# Designing a minibinder against a ketoreductase domain

The surface this binder covers is a largely hydrophobic patch where a helix lies against a β-sheet, with an open strand edge on one side and charged residues around the rim. It belongs to a ketoreductase (KR) domain-containing protein from leotiomyceta.

Target sequence: MAALFRFPGVAFITGAGGTGIGAAVAKGFARSGCSRIAITDINKKALQSTRDAILDINPNAQVTSRDGDVADDMFVDSLARDISKTFSRLDYAVNCAGILGNDLRSTEMDVSAFDKINNVNYKGTWLISRAAIAQMLRQEPLSEHPELRGAVVNIASQLGIVARPGASECLP

Starting binder, 66 residues: SDDDAIEAIVDLVFDLFEMARNAKDRLAPGIRVDQLRLEVSIDSDGYARAAVRDPDGRVIASDTNV

The two are predicted to dock like this:
Amino acid sequence: MAALFRFPGVAFITGAGGTGIGAAVAKGFARSGCSRIAITDINKKALQSTRDAILDINPNAQVTSRDGDVADDMFVDSLARDISKTFSRLDYAVNCAGILGNDLRSTEMDVSAFDKINNVNYKGTWLISRAAIAQMLRQEPLSEHPELRGAVVNIASQLGIVARPGASECLP
Amino acid sequence: SDDDAIEAIVDLVFDLFEMARNAKDRLAPGIRVDQLRLEVSIDSDGYARAAVRDPDGRVIASDTNV
């Protein structure tokens, strides 16, 4: 099959605003033939920029965007209902909201501030994962992925460290 | 550059979804595909790793950006 069928399902990316990893993942889905994409971020303008970039890459994409705090359970419930209403399914969820986005290597943090940030980010990851899995369990697998009803990817980074450039390699 | 590093992480995310699709033959007895956890982690040296883990934390497939 052509590369355009790599990701035919519905993608959902948190932390998708701006120019970081979440925005890049969302744009990567658009480049990979995904035409149904949900994005969220706490920053409304940053999220709009990512939405516009997705549509630049794939003008036929259906994009739903909601700004809000993923640590707010009422927001996450509302967001999950919007995705279900719009797309009726969810296949690929990527949690990027637990990445702080700022380069923490240039800023010292006391333990108390670090603990608060991590607790909020972990709650948001947990809420998003729970909602995504609930939708995935209600749906039949895509014929392209008959072994899997969906998947959630969590991205974790130690203290704002940016990954070193390198080639991705297939492992046996 | 930072753009190159971000693109490498994006590639690992997409490799994770492909690895999850193909994980069935690698499962320990009694482990189902729906029990797997998918993670990209970035260590203090900036090296990223994608891993598919079973509920016991065992890595059953992985990829790196180095």

The binder's first helix lays V10, V13, F14 and F17 across the patch, while its first strand pairs with the target's backbone at N154, A156 and Q158. All structures and binding effects here are computed, not measured, and may be mistaken.

Each variant is compared with the parent sequence, the best design up to that point. Residues belong to the binder unless marked as the target's.

1. I9L/D63Y reduces predicted binding. In the parent sequence, helix residue I9 rests against target I21, while D63, on the third strand, has no lasting partner on the target. The variant cannot be placed reliably. Leucine's different branching may fit less well, but the tyrosine could also be responsible.

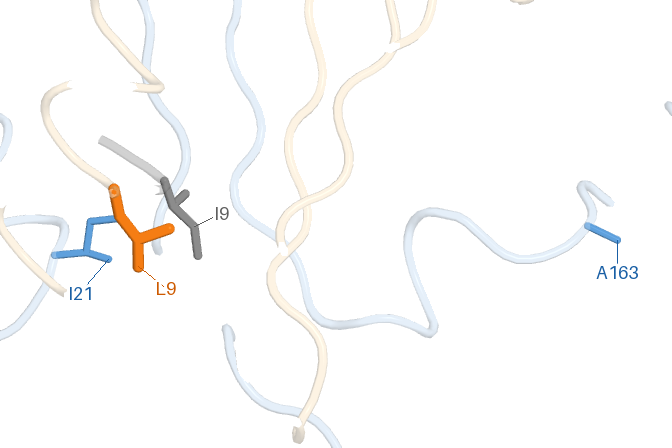
I9L beside target I21 and A163, with the old side chain gray, the new one orange and target residues blue. These views use one predicted model apiece and draw its polar contacts as dashes; the text follows the consensus of the predictions, so the two can differ.

2. With E18D/D63K, predicted binding is essentially unchanged, and the parent sequence stays. Helix residue E18 forms a salt bridge with target R6 that the shorter aspartate does not make here. The binder shifts, and R21 loses its hydrogen bond to the backbone of target R6, while position 63 remains unengaged. These rim contacts appear dispensable in this setting.

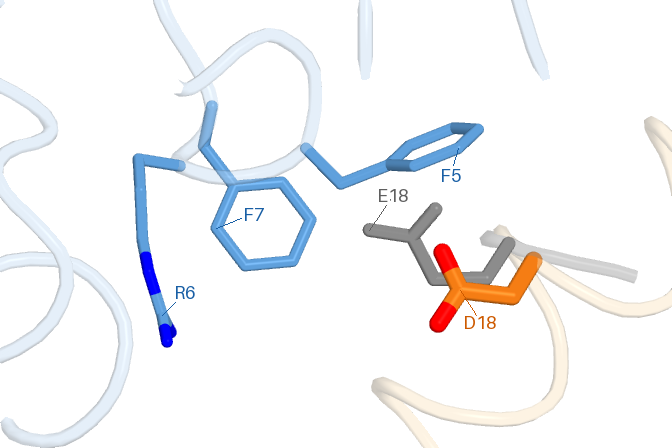
E18D with target F5, R6 and F7.

3. R26V/D45Y is computed to be unfavorable. Both positions lie in loops: R26 has no consistent target contact, and D45 only grazes target R164. The variant's placement is uncertain, and such sparse contacts do not explain why.

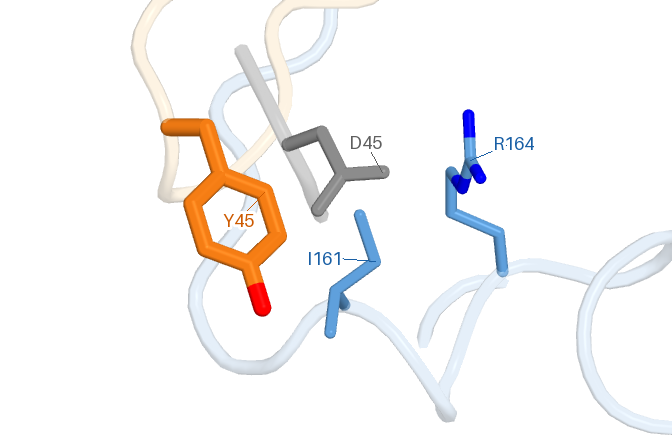
D45Y near target I161 and R164.

4. For F14G/F17W, predicted affinity decreases sharply. F14 sits against target F7, G28 and F29, and F17 nestles among target F7, F29, Y92, V94, A151 and V153. No dependable binding mode emerges for the variant. Glycine removes a ring and tends to loosen helices, while tryptophan may crowd the pocket, so either could do the damage.

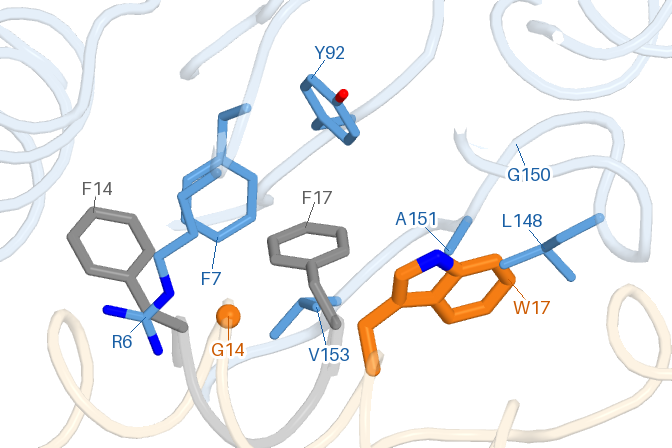
F14G/F17W laid onto the parent's pose, with target residues including F7, Y92, A151 and V153.

5. E18D/S41V improves predicted binding and becomes the parent sequence. This time D18 keeps the salt bridge to target R6, and strand position 41 brushes target A156 as before. A20 and R21 gain contact with target L148, although R21 loses a hydrogen bond to target H145 and approaches the like-charged target R6. Since E18D brings no gain in variant 2, valine's preference for strands is a plausible cause, but it is not tested alone.

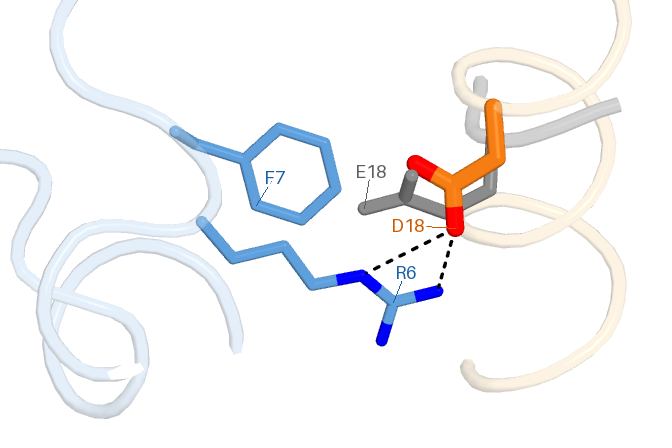
E18D beside target R6 and F7.

6. Predicted binding is greatly reduced by F14S/L38F. Serine puts a small polar group where F14 covers hydrophobic surface. L38 lies against target V152 and V153 and pairs with the backbone of target N154, so a bulkier ring might disturb the strand junction. The variant has no trustworthy placement to distinguish these explanations.

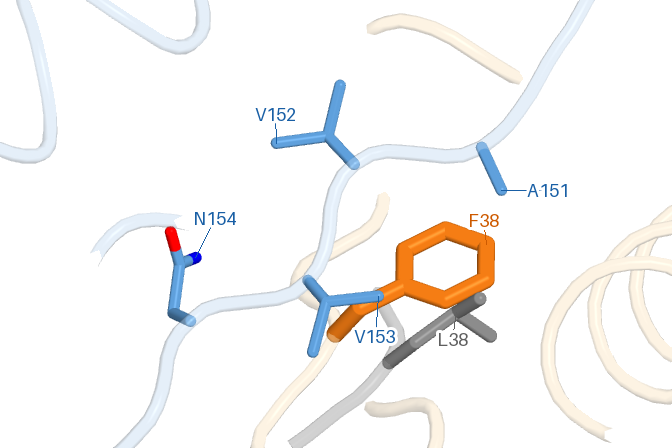
L38F alongside target A151, V152, V153 and N154.

7. S1D/D15R lowers predicted affinity. The terminal S1 only skims target P165, but helix residue D15 forms a salt bridge with target R6. Arginine would turn that attraction into repulsion, which seems the likelier cause, though the variant's own contacts are unresolved.

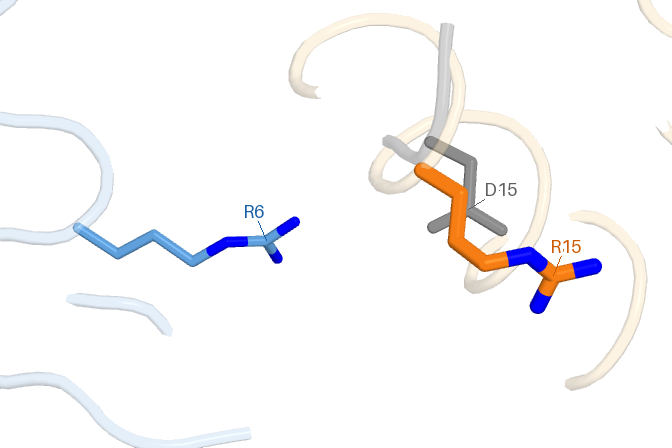
D15R next to target R6.

8. With A20K/E39T, predicted affinity increases substantially, and both substitutions are carried forward. Near the helix's end, A20 touches target L148. Lysine keeps that contact, reaches target A151 and hydrogen-bonds to the backbone of target G150, a good use of its long carbon chain and polar tip. Strand position 39 stays in light contact with target N154.

The binder also shifts. In its loop, R32 hydrogen-bonds to the backbone of target P172, and D34 meets target L148 and bonds to the backbone of target R149. R21 no longer crowds target R6. Lysine makes the more visible change, but either substitution may contribute.

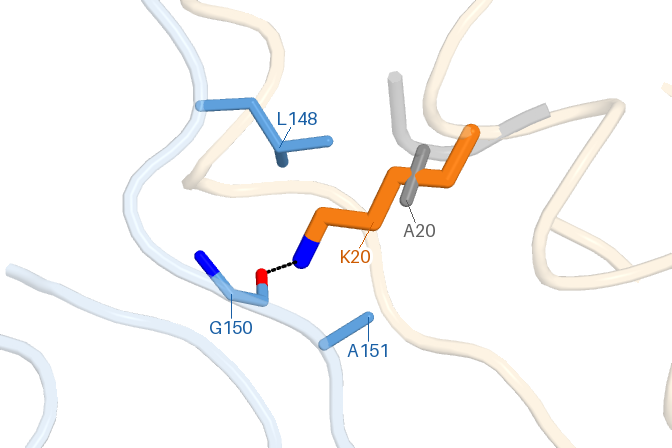
A20K with target L148, G150 and A151.

9. D18N/D34E is computed to be strongly unfavorable, leaving no well-defined complex. Asparagine removes the charge that D18 offers target R6. D34 fits against target L148, R149 and L171, hydrogen-bonding to the backbone of the latter two, and the longer glutamate may overshoot this arrangement.

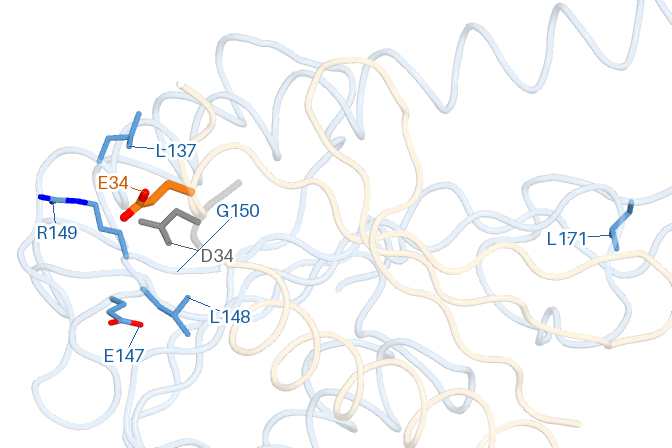
D34E among target residues including L148, R149, G150 and L171.

10. F17Y/R32K causes a large drop in predicted binding. Tyrosine adds a hydroxyl to the ring in F17's hydrophobic pocket, where it may lack a partner. Lysine may also fail to reproduce R32's hydrogen bond to the backbone of target P172. Both ideas are tentative because the variant's position is unclear.

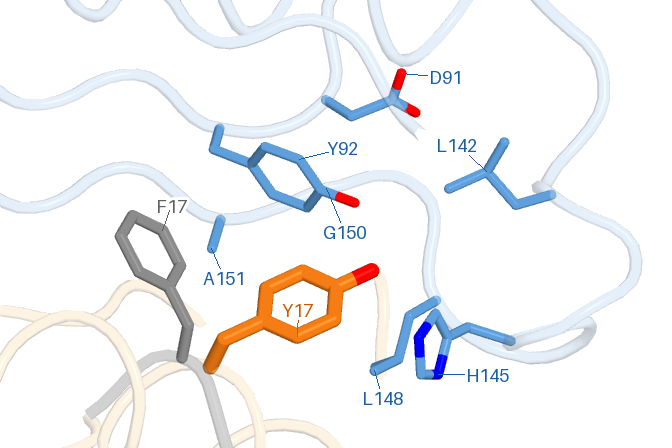
F17Y with target residues including D91, Y92, L148 and A151.

11. T39S/V66A is computed to be favorable and gives the next parent sequence. Serine, like threonine, only brushes target N154, and the terminal position 66 has no stable target contact in either form. Elsewhere, R21 gains a hydrogen bond to the backbone of target R6, while nearing its positive charge and leaving target L148. These mixed changes do not clearly explain the gain.

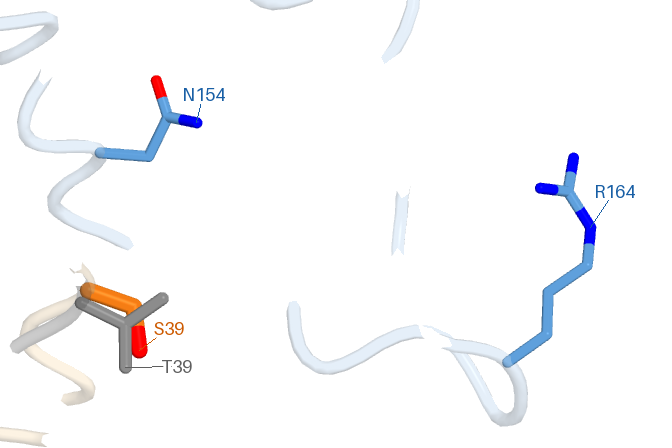
T39S near target N154 and R164.

12. Predicted affinity falls steeply with F14L/L38W, and no reliable placement remains. In the parent sequence, F14 spans target F7, V25, G28 and F29. Leucine is still hydrophobic but lacks the broad, flat ring. Tryptophan may meanwhile be too large for L38's place against target V153.

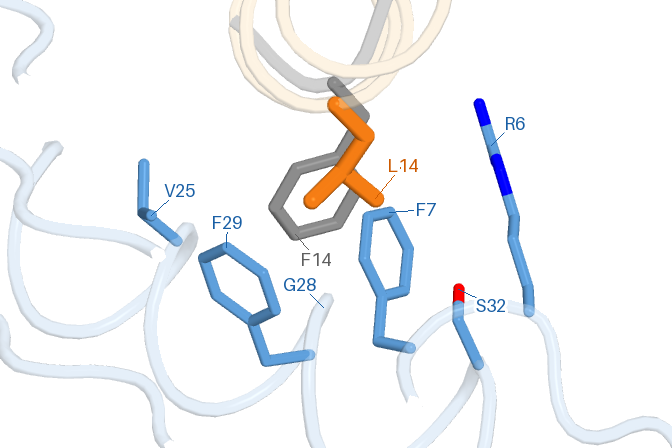
F14L with target R6, F7, V25, G28, F29 and S32.

13. F14Q/S44Q greatly reduces predicted binding, leaving the bound arrangement uncertain. Loop residue S44 has no persistent target contact, so suspicion falls on the polar amide replacing F14. Glycine, serine, leucine and glutamine at position 14 all accompany large losses. That suggests the ring matters, although each comes with a second substitution.

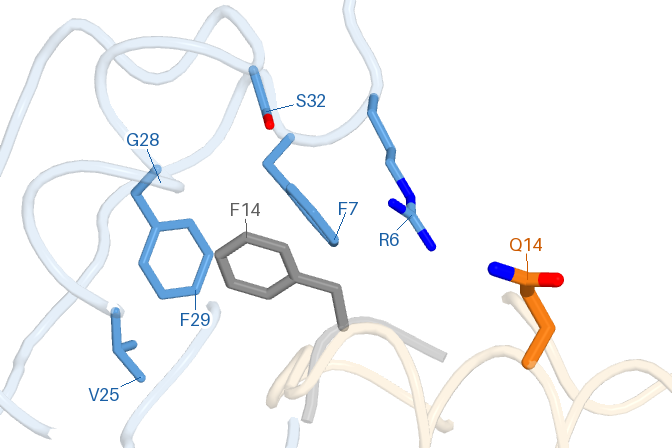
F14Q laid onto the parent's pose, with target residues including F7, V25, G28 and F29.

14. I42K/D43L is computed to be highly unfavorable. Strand position 42 keeps its backbone hydrogen bonds to target A156 and Q158, but lysine leans on target I21 where isoleucine meets target I155. L43 makes less contact with target Q158 than D43 does. Strand pairing apparently is not enough, and a charge among hydrophobic side chains may be costly.

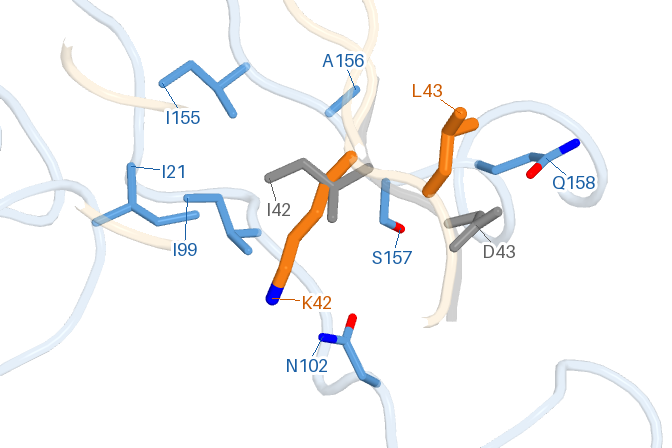
I42K/D43L with target residues including I21, I155, A156 and Q158.

15. V41A/S44D leaves predicted binding about the same and is not carried forward. V41 rests on target Q158 and I161, whereas alanine only grazes target A156. D44 adds a glancing contact with target Q158. Either valine's contacts matter little here or the aspartate compensates.

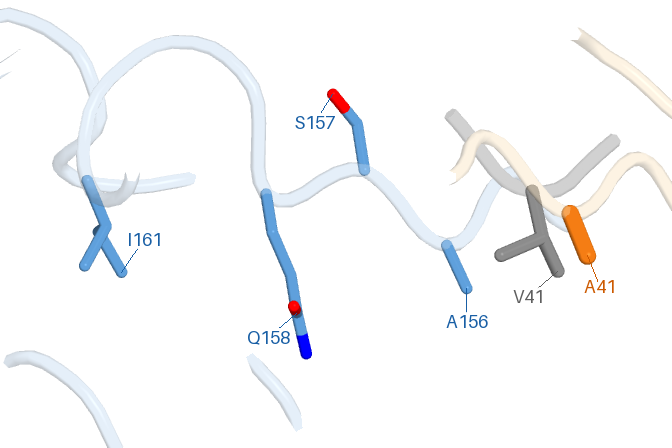
V41A beside target A156, S157, Q158 and I161.

16. With R32P/Q35V, predicted affinity decreases markedly. Proline loses R32's hydrogen bond to target P172. Q35 lightly touches target C170 and L171, while valine settles against target I133, M136 and L137 as the binder shifts. D34 and L36 gain backbone pairing with target R149 and G150, but E7 loses its salt bridge to target R31, and V13 leaves target V153 and I155. The new contacts seem a poor exchange for those lost along the helix.

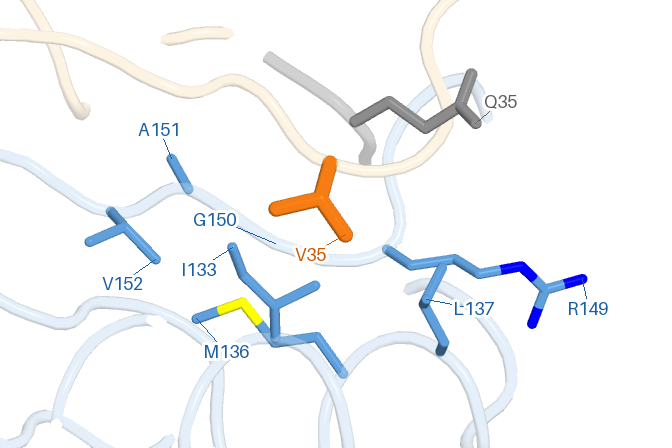
Q35V with the old binder laid onto the new pose, near target residues including I133, M136 and L137.

The best design is variant 11, whose predicted binding is much improved over the start and whose interface is modelled with confidence. It carries E18D/A20K/E39S/S41V/V66A.

Final sequence: SDDDAIEAIVDLVFDLFDMKRNAKDRLAPGIRVDQLRLSVVIDSDGYARAAVRDPDGRVIASDTNA

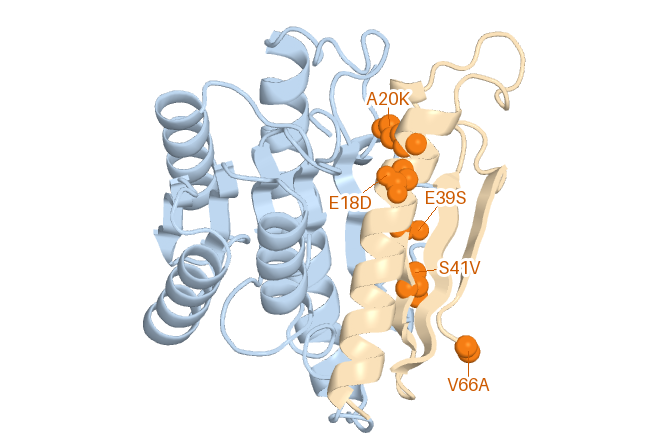
The final complex, with the target pale blue, the binder pale orange and side chains that differ from the start as orange spheres.

## What this target wants from a binder

The predictions favor a helix with a hydrophobic face: phenylalanines at 14 and 17 against target F7, F29 and their neighbors, supported by the aliphatic I6, I9, V10, V13 and L16. Beside it, L38, V40 and I42 pair with the target's strand edge and cover target V153 and I155 with medium-sized hydrophobic side chains.

At the rim, the favored design sets acidic E7 against target R31, and D15 and D18 against target R6. K20, R32 and D34 hydrogen-bond to the backbone of target loops, and position 39 is small and neutral.

The changes to avoid, all inferred from paired substitutions, are removing the ring at 14, enlarging 17 or 38, placing positive charge at 15 or 42, and disturbing the loop at 32 and 34.